The target was bacterial 4a-hydroxytetrahydrobiopterin dehydratase.

Target sequence: MTEDKTTLTAAEVDAELETLSGWSRDGIIISRDFVFENFKDITSFLNHLTKTITDQNHHPDFSLETGKKTIAVSVTTHSEGAVTRSDVLFARTLNAWQPEN

Starting minibinder sequence: GRIVKVKNKKRAAAVISKILARRGVEFKYDSGKVIILVYGPPAEIAEILKNYNKKLKFKIYVEDPNKPVKVEFGDIKEVEVIEN

All structures and changes in binding were predicted computationally, not measured in the laboratory.

## Trial 1: A21K and E26K

Of the A21K/E26K variant and the baseline (the best design so far, initially the starting sequence), the better predicted binder was the baseline. In the binder's first helix, A21 had grazed target F39, L46 and L64, while loop residue E26 had rested against the like-charged target E65. Neither lysine kept a steady contact, and the binder adopted a different pose. A charge beside that hydrophobic patch may have been unfavorable, although the two mutations were not separated.

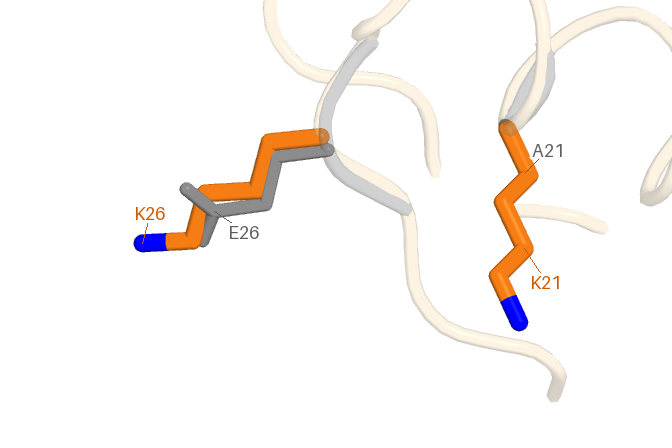
E26K and A21K, with the old binder laid onto the new pose, old side chains in gray and new ones in orange; target residues, blue in other close-ups, are too distant to be drawn. Only one of the repeated predictions is pictured each time, with dashes for its possible hydrogen bonds; the discussion ignores those that don't recur across predictions.

## Trial 2: S31Y

When S31Y was applied, predicted binding fell sharply. Binder S31, in a loop, had lain against target H59 and hydrogen-bonded to its backbone, while bonding to target D61 through both side chain and backbone. The tyrosine variant could not be placed reliably on the target, which suggested that a hydroxyl at the end of a large ring could not replace that of serine.

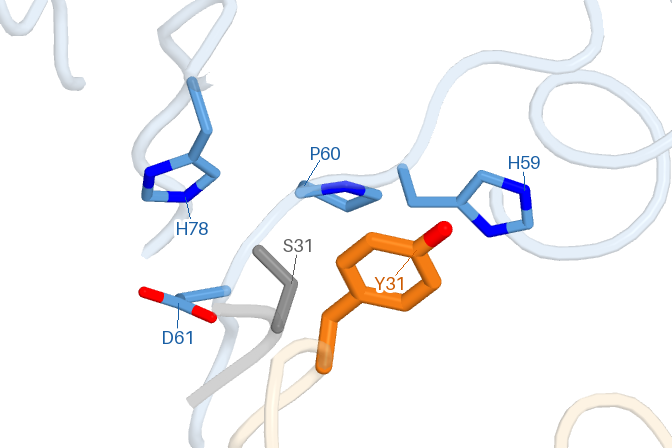
S31Y with target H59, P60, D61 and H78.

## Trial 3: K10H and A21W

Once K10H and A21W were made, the binder was predicted to grip the target far more loosely than the baseline did. In the first helix, K10 had leaned on target H59 and A21 had lightly met the hydrophobic patch around target L46. No dependable binding mode emerged for the variant. Tryptophan may have been too large for the space left by alanine, though K10H could also have contributed.

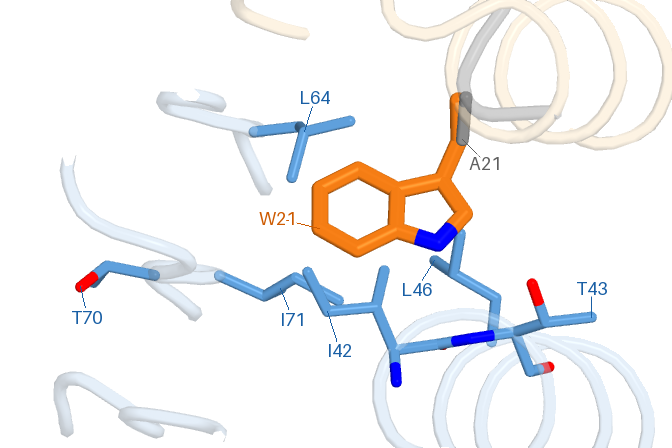
A21W, laid onto the earlier design's pose, with target I42, T43, L46, L64, T70 and I71.

## Trial 4: S31V

Modeling suggested that S31V greatly loosened binding relative to the baseline, and the binder's position became uncertain. Valine is much smaller than tyrosine, but it is branched and has no hydroxyl. It could not have reproduced the serine's side-chain hydrogen bonds to target H59 and D61, a likely reason for the loss.

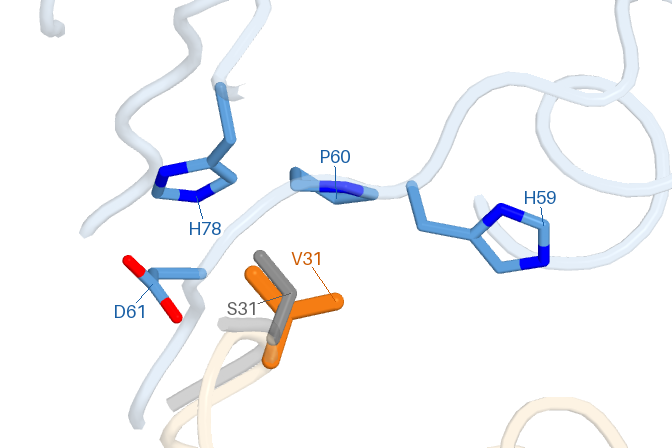
S31V with target H59, P60, D61 and H78.

## Trial 5: S31F

With S31F in place, the modeled binder underperformed the baseline by a wide margin and again had no well-defined placement. All three replacements of binder S31 were larger and more hydrophobic than serine. The site beside target H59 and D61 therefore seemed to require a small hydrogen-bonding side chain, and S31 was retained.

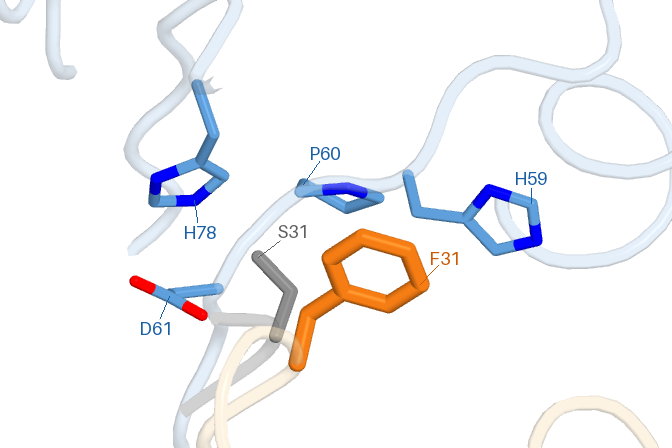
S31F with target H59, P60, D61 and H78.

## Trial 6: G32R

Between the baseline and the G32R variant, the better predicted binder by far was the variant. Binder G32, next to S31 in the loop, had only brushed target D61 and H78, whereas arginine lay against H78. The new side chain plausibly extended the interface over a surface that glycine could not cover, and it may also have made the loop less flexible. G32R was carried into the baseline.

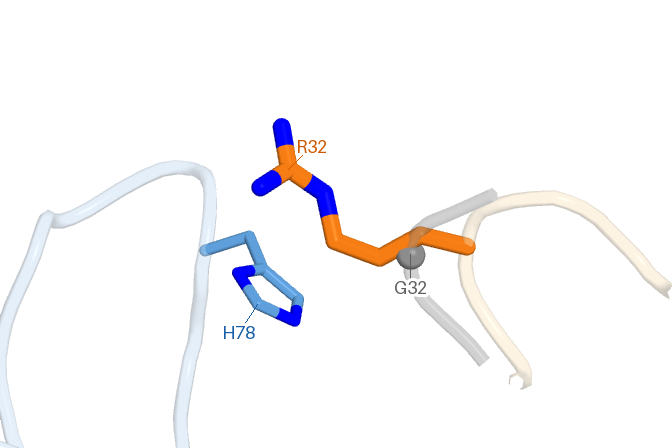
G32R with target H78.

## Trial 7: K10G

Applying K10G lowered predicted binding steeply. The contact between binder position 10 and target H59 disappeared, as did those of binder R11 with target T54 and binder K18 with target T50. Glycine favors helices poorly, and the spread of these losses suggested that it had disturbed the first helix or its seating on the target.

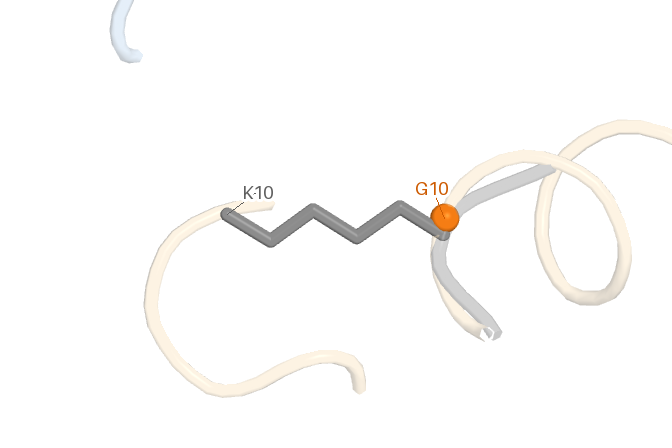
K10G, with the old binder laid onto the new pose and no target residue close enough to be drawn.

## Trial 8: E26D

After E26D, the binder's predicted grip was far looser than the baseline's. Glutamate had sat against target E65, whereas the shorter aspartate hydrogen-bonded to target T66 and the backbone of G67, and binder F27 also engaged T66. However, the pose shifted, and binder K10, R11 and A14 lost their respective contacts with target H59, T54 and T50. The new hydrogen bonds apparently did not compensate for the lost helix packing.

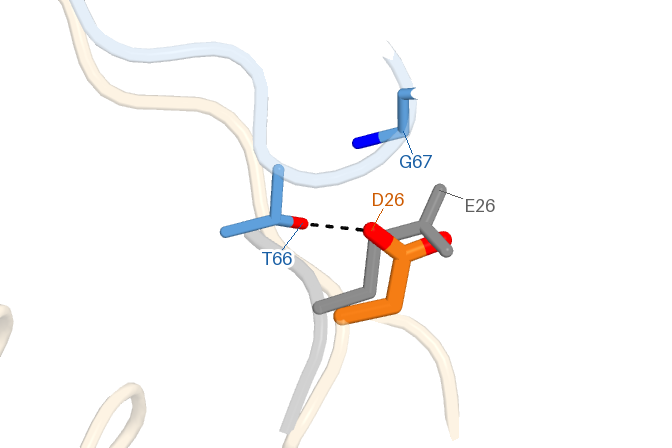
E26D with target T66 and G67, the old binder laid onto the new pose.

## Trial 9: R22L and Y29T

The modeled complex suggested that R22L and Y29T together loosened binding. In the first helix, R22 had skimmed target T43 and N47, and leucine settled against T43. In the second strand, threonine kept the packing and backbone pairing that Y29 had made with target F62, adding a side-chain hydrogen bond to that backbone. Binder E26 exchanged its proximity to target E65 for bonds to T66, but binder A14 lost contact with target T50, and binder K18 with target L46. Poorer helix packing may again have outweighed new hydrogen bonds, though neither mutation could be singled out.

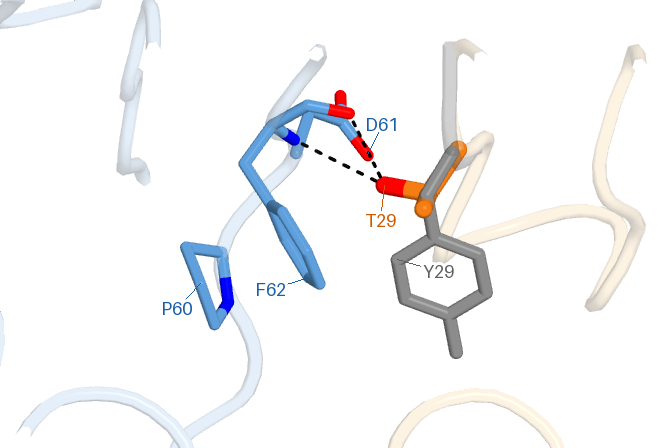
Y29T with target P60, D61 and F62.

## Trial 10: F27Y

With F27Y in place, the binder was predicted to fall far short of the baseline. Binder F27, in the second strand, had packed along the target strand at F62 and L64 and paired with the backbone of L64. The variant could not be positioned with confidence. In this baseline, the added hydroxyl may have been difficult to accommodate among hydrophobic neighbors.

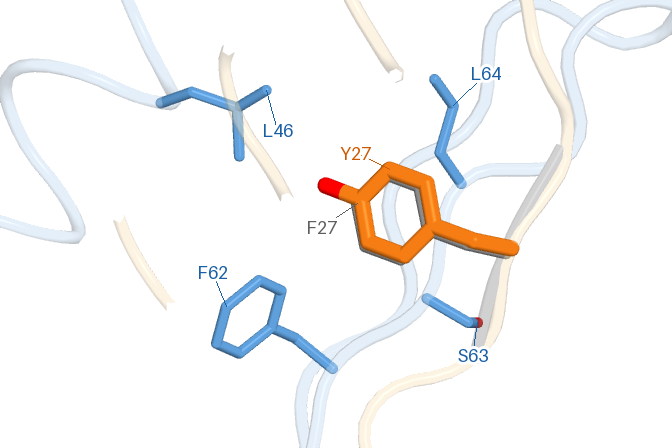
F27Y, laid onto the earlier design's pose, with target L46, F62, S63 and L64.

## Trial 11: A21R

Of the baseline and the A21R variant, the baseline was much the better predicted binder. The light contacts of alanine with target F39, L46 and L64 gave way to a complex with no reliable arrangement. This trial isolated binder position 21 and, in agreement with the lysine and tryptophan variants, suggested that the helix approached this hydrophobic patch too closely to accept a large or charged residue.

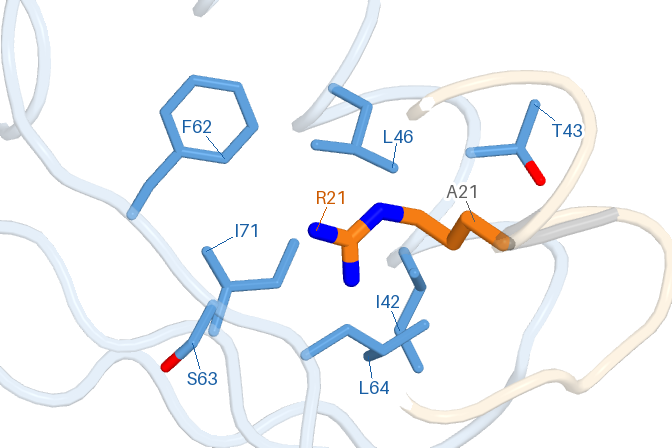
A21R, laid onto the earlier design's pose, with target I42, T43, L46, F62, S63, L64 and I71.

## Trial 12: A14L and E26S

When A14L and E26S were applied, predicted binding rose. Binder A14 had contacted only target T50, while leucine reached T50, I53 and F62, bridging the target's helix and strand. Serine at binder position 26 removed the negative charge near target E65 and hydrogen-bonded to the side chain and backbone of target T66. Binder K18 lost its hydrogen bond to target N47. Fuller hydrophobic packing, relief of charge repulsion or both could have explained the gain, and both mutations entered the baseline.

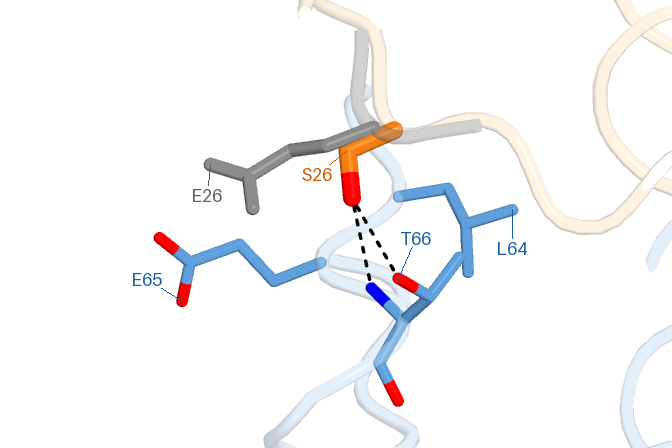
E26S with target L64, E65 and T66.

## Trial 13: K10S

Once K10S was made, the binder was expected to grip about as tightly as the baseline, which kept K10. Serine made only glancing contact with target H59, so the lysine's packing there seemed dispensable. The earlier loss with glycine may thus have reflected helix stability, although the two trials used different baselines.

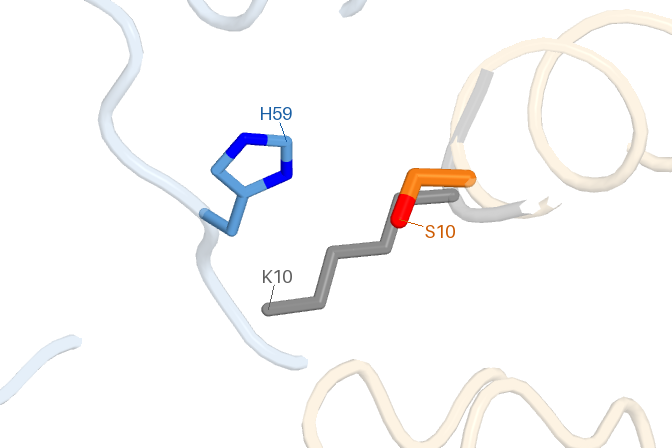
K10S with target H59.

## Trial 14: R32L

The modeled complex suggested that R32L left binding essentially unchanged. In the current baseline, binder R32 both lay against target H78 and hydrogen-bonded to it, and leucine preserved only the packing. Covering the histidine therefore appeared to matter more than the hydrogen bond or the positive charge. The mutation was not adopted.

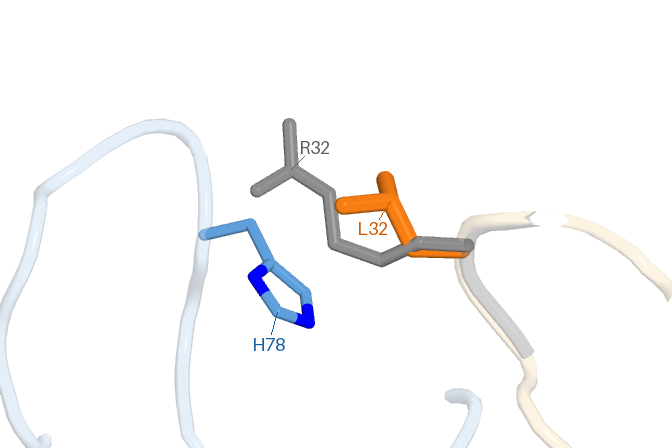
R32L with target H78.

## Trial 15: R32K

With R32K in place, the binder appeared to match the baseline in predicted binding. Lysine kept the charge and the packing against target H78, but not the hydrogen bond. Arginine, leucine and lysine all offer an aliphatic surface, which could account for their similar performance. R32 remained in the baseline.

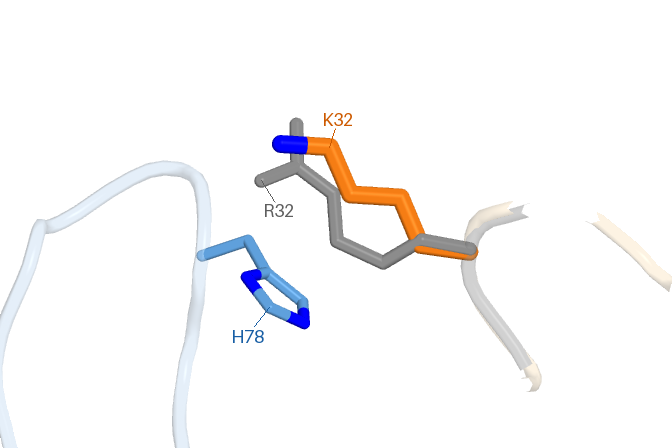
R32K with target H78.

## Trial 16: N8D

Of the baseline and the N8D variant, neither was clearly the better predicted binder. This binder loop position made no persistent contact with the target as either asparagine or aspartate, so the added charge presumably had little to act on. N8 was kept.

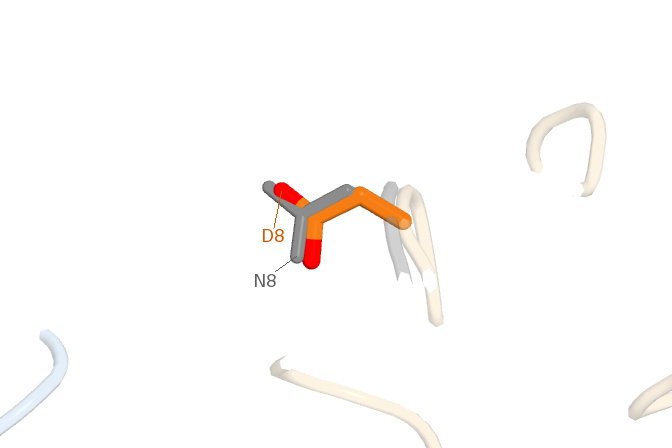
N8D, with no target residue close enough to be drawn.

## Trial 17: K18R

Applying K18R increased predicted binding. In the first helix, K18 had rested against target L46 and T50. Arginine instead lay along target N47 and T50 and hydrogen-bonded to T50, while binder A21 gained packing against target L46. The guanidinium group's reach and hydrogen-bond donors probably suited these polar residues and may have helped the two helices sit together. K18R was carried forward.

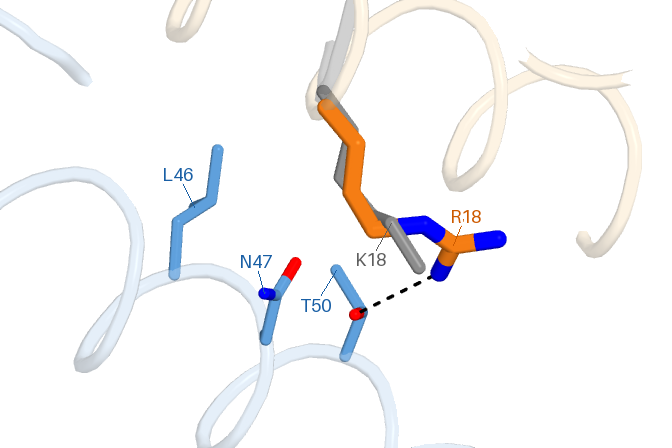
K18R with target L46, N47 and T50.

## Trial 18: N53E

After N53E, the binder's computed grip was about as tight as the baseline's. Position 53, in the binder's second helix, had no lasting contact with the target before or after the mutation, consistent with the lack of effect. The baseline was unchanged.

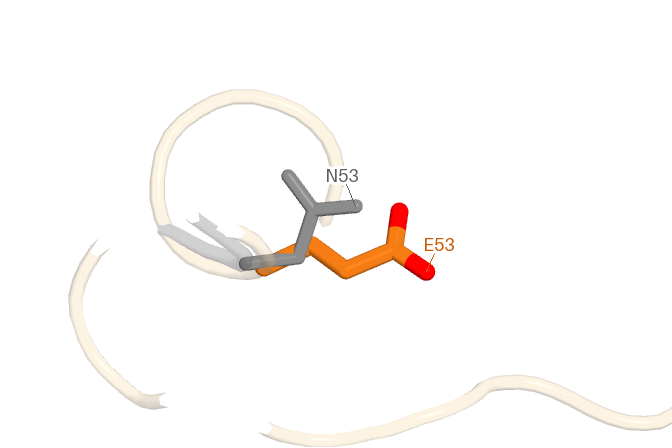
N53E, with no target residue near enough to be drawn.

## Trial 19: R11K and F27Y

The modeled complex suggested that R11K and F27Y together made little difference to binding, and neither was adopted. Lysine only grazed target T54, against which binder R11 had packed, and binder A21 lost its packing with target L46. Tyrosine preserved the contacts of F27 with target F62 and L64, including the backbone pairing. The contacts did not explain the contrast with trial 10. The mutations adopted since then, or R11K itself, may have made the hydroxyl tolerable.

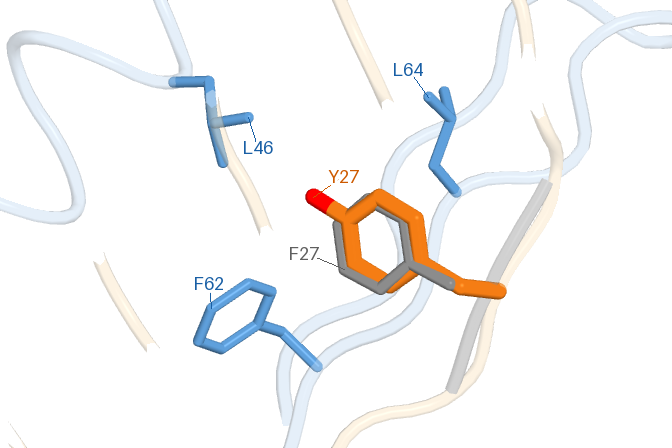
F27Y with target L46, F62 and L64.

## The final design and the target's preferences

The best design overall was that of trial 17. It carried A14L, K18R, E26S and G32R, had a confidently modeled interface, and was predicted to bind far better than the starting design.

Final sequence: GRIVKVKNKKRAALVISRILARRGVSFKYDSRKVIILVYGPPAEIAEILKNYNKKLKFKIYVEDPNKPVKVEFGDIKEVEVIEN

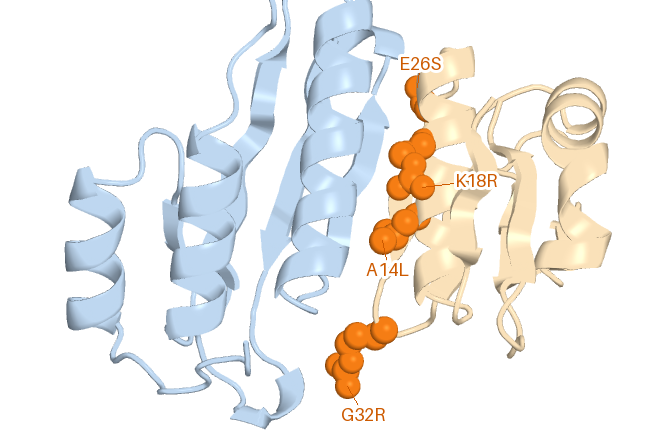
The whole final complex, with the target in pale blue, the binder in pale orange and the side chains that differ from the start as orange spheres.

The predictions favored a binder that paired its second strand with the target's strand while seating its first helix against the target's helix. Binder F27 and Y29 supplied aromatic packing and backbone hydrogen bonds to target L64 and F62. Along the helix, the preferred residues were arginine at 18 beside target N47 and T50, a small alanine at 21 against target L46, and a hydrophobic leucine at 14 reaching target I53 and F62. The leucine was assessed only together with a small, neutral serine at 26, which bonded to target T66. Binder K10, R11, S17 and R22 added contacts with target H59, T54, F62 and T43, respectively. In the loop after the strand, the predictions favored serine at 31, bonded to the target backbone at H59 and P60 and to D61, and a side chain at 32 able to cover target H78, whether arginine, lysine or leucine.

The predictions disfavored larger hydrophobic residues at binder position 31, bulky or charged ones at 21, glycine at 10 or 32, and aspartate at 26, while tolerance of tyrosine at 27 depended on the surrounding sequence. Variants that gained hydrogen bonds along the strand but lost several helix contacts were predicted to bind more weakly, suggesting that this target required both surfaces to be engaged together.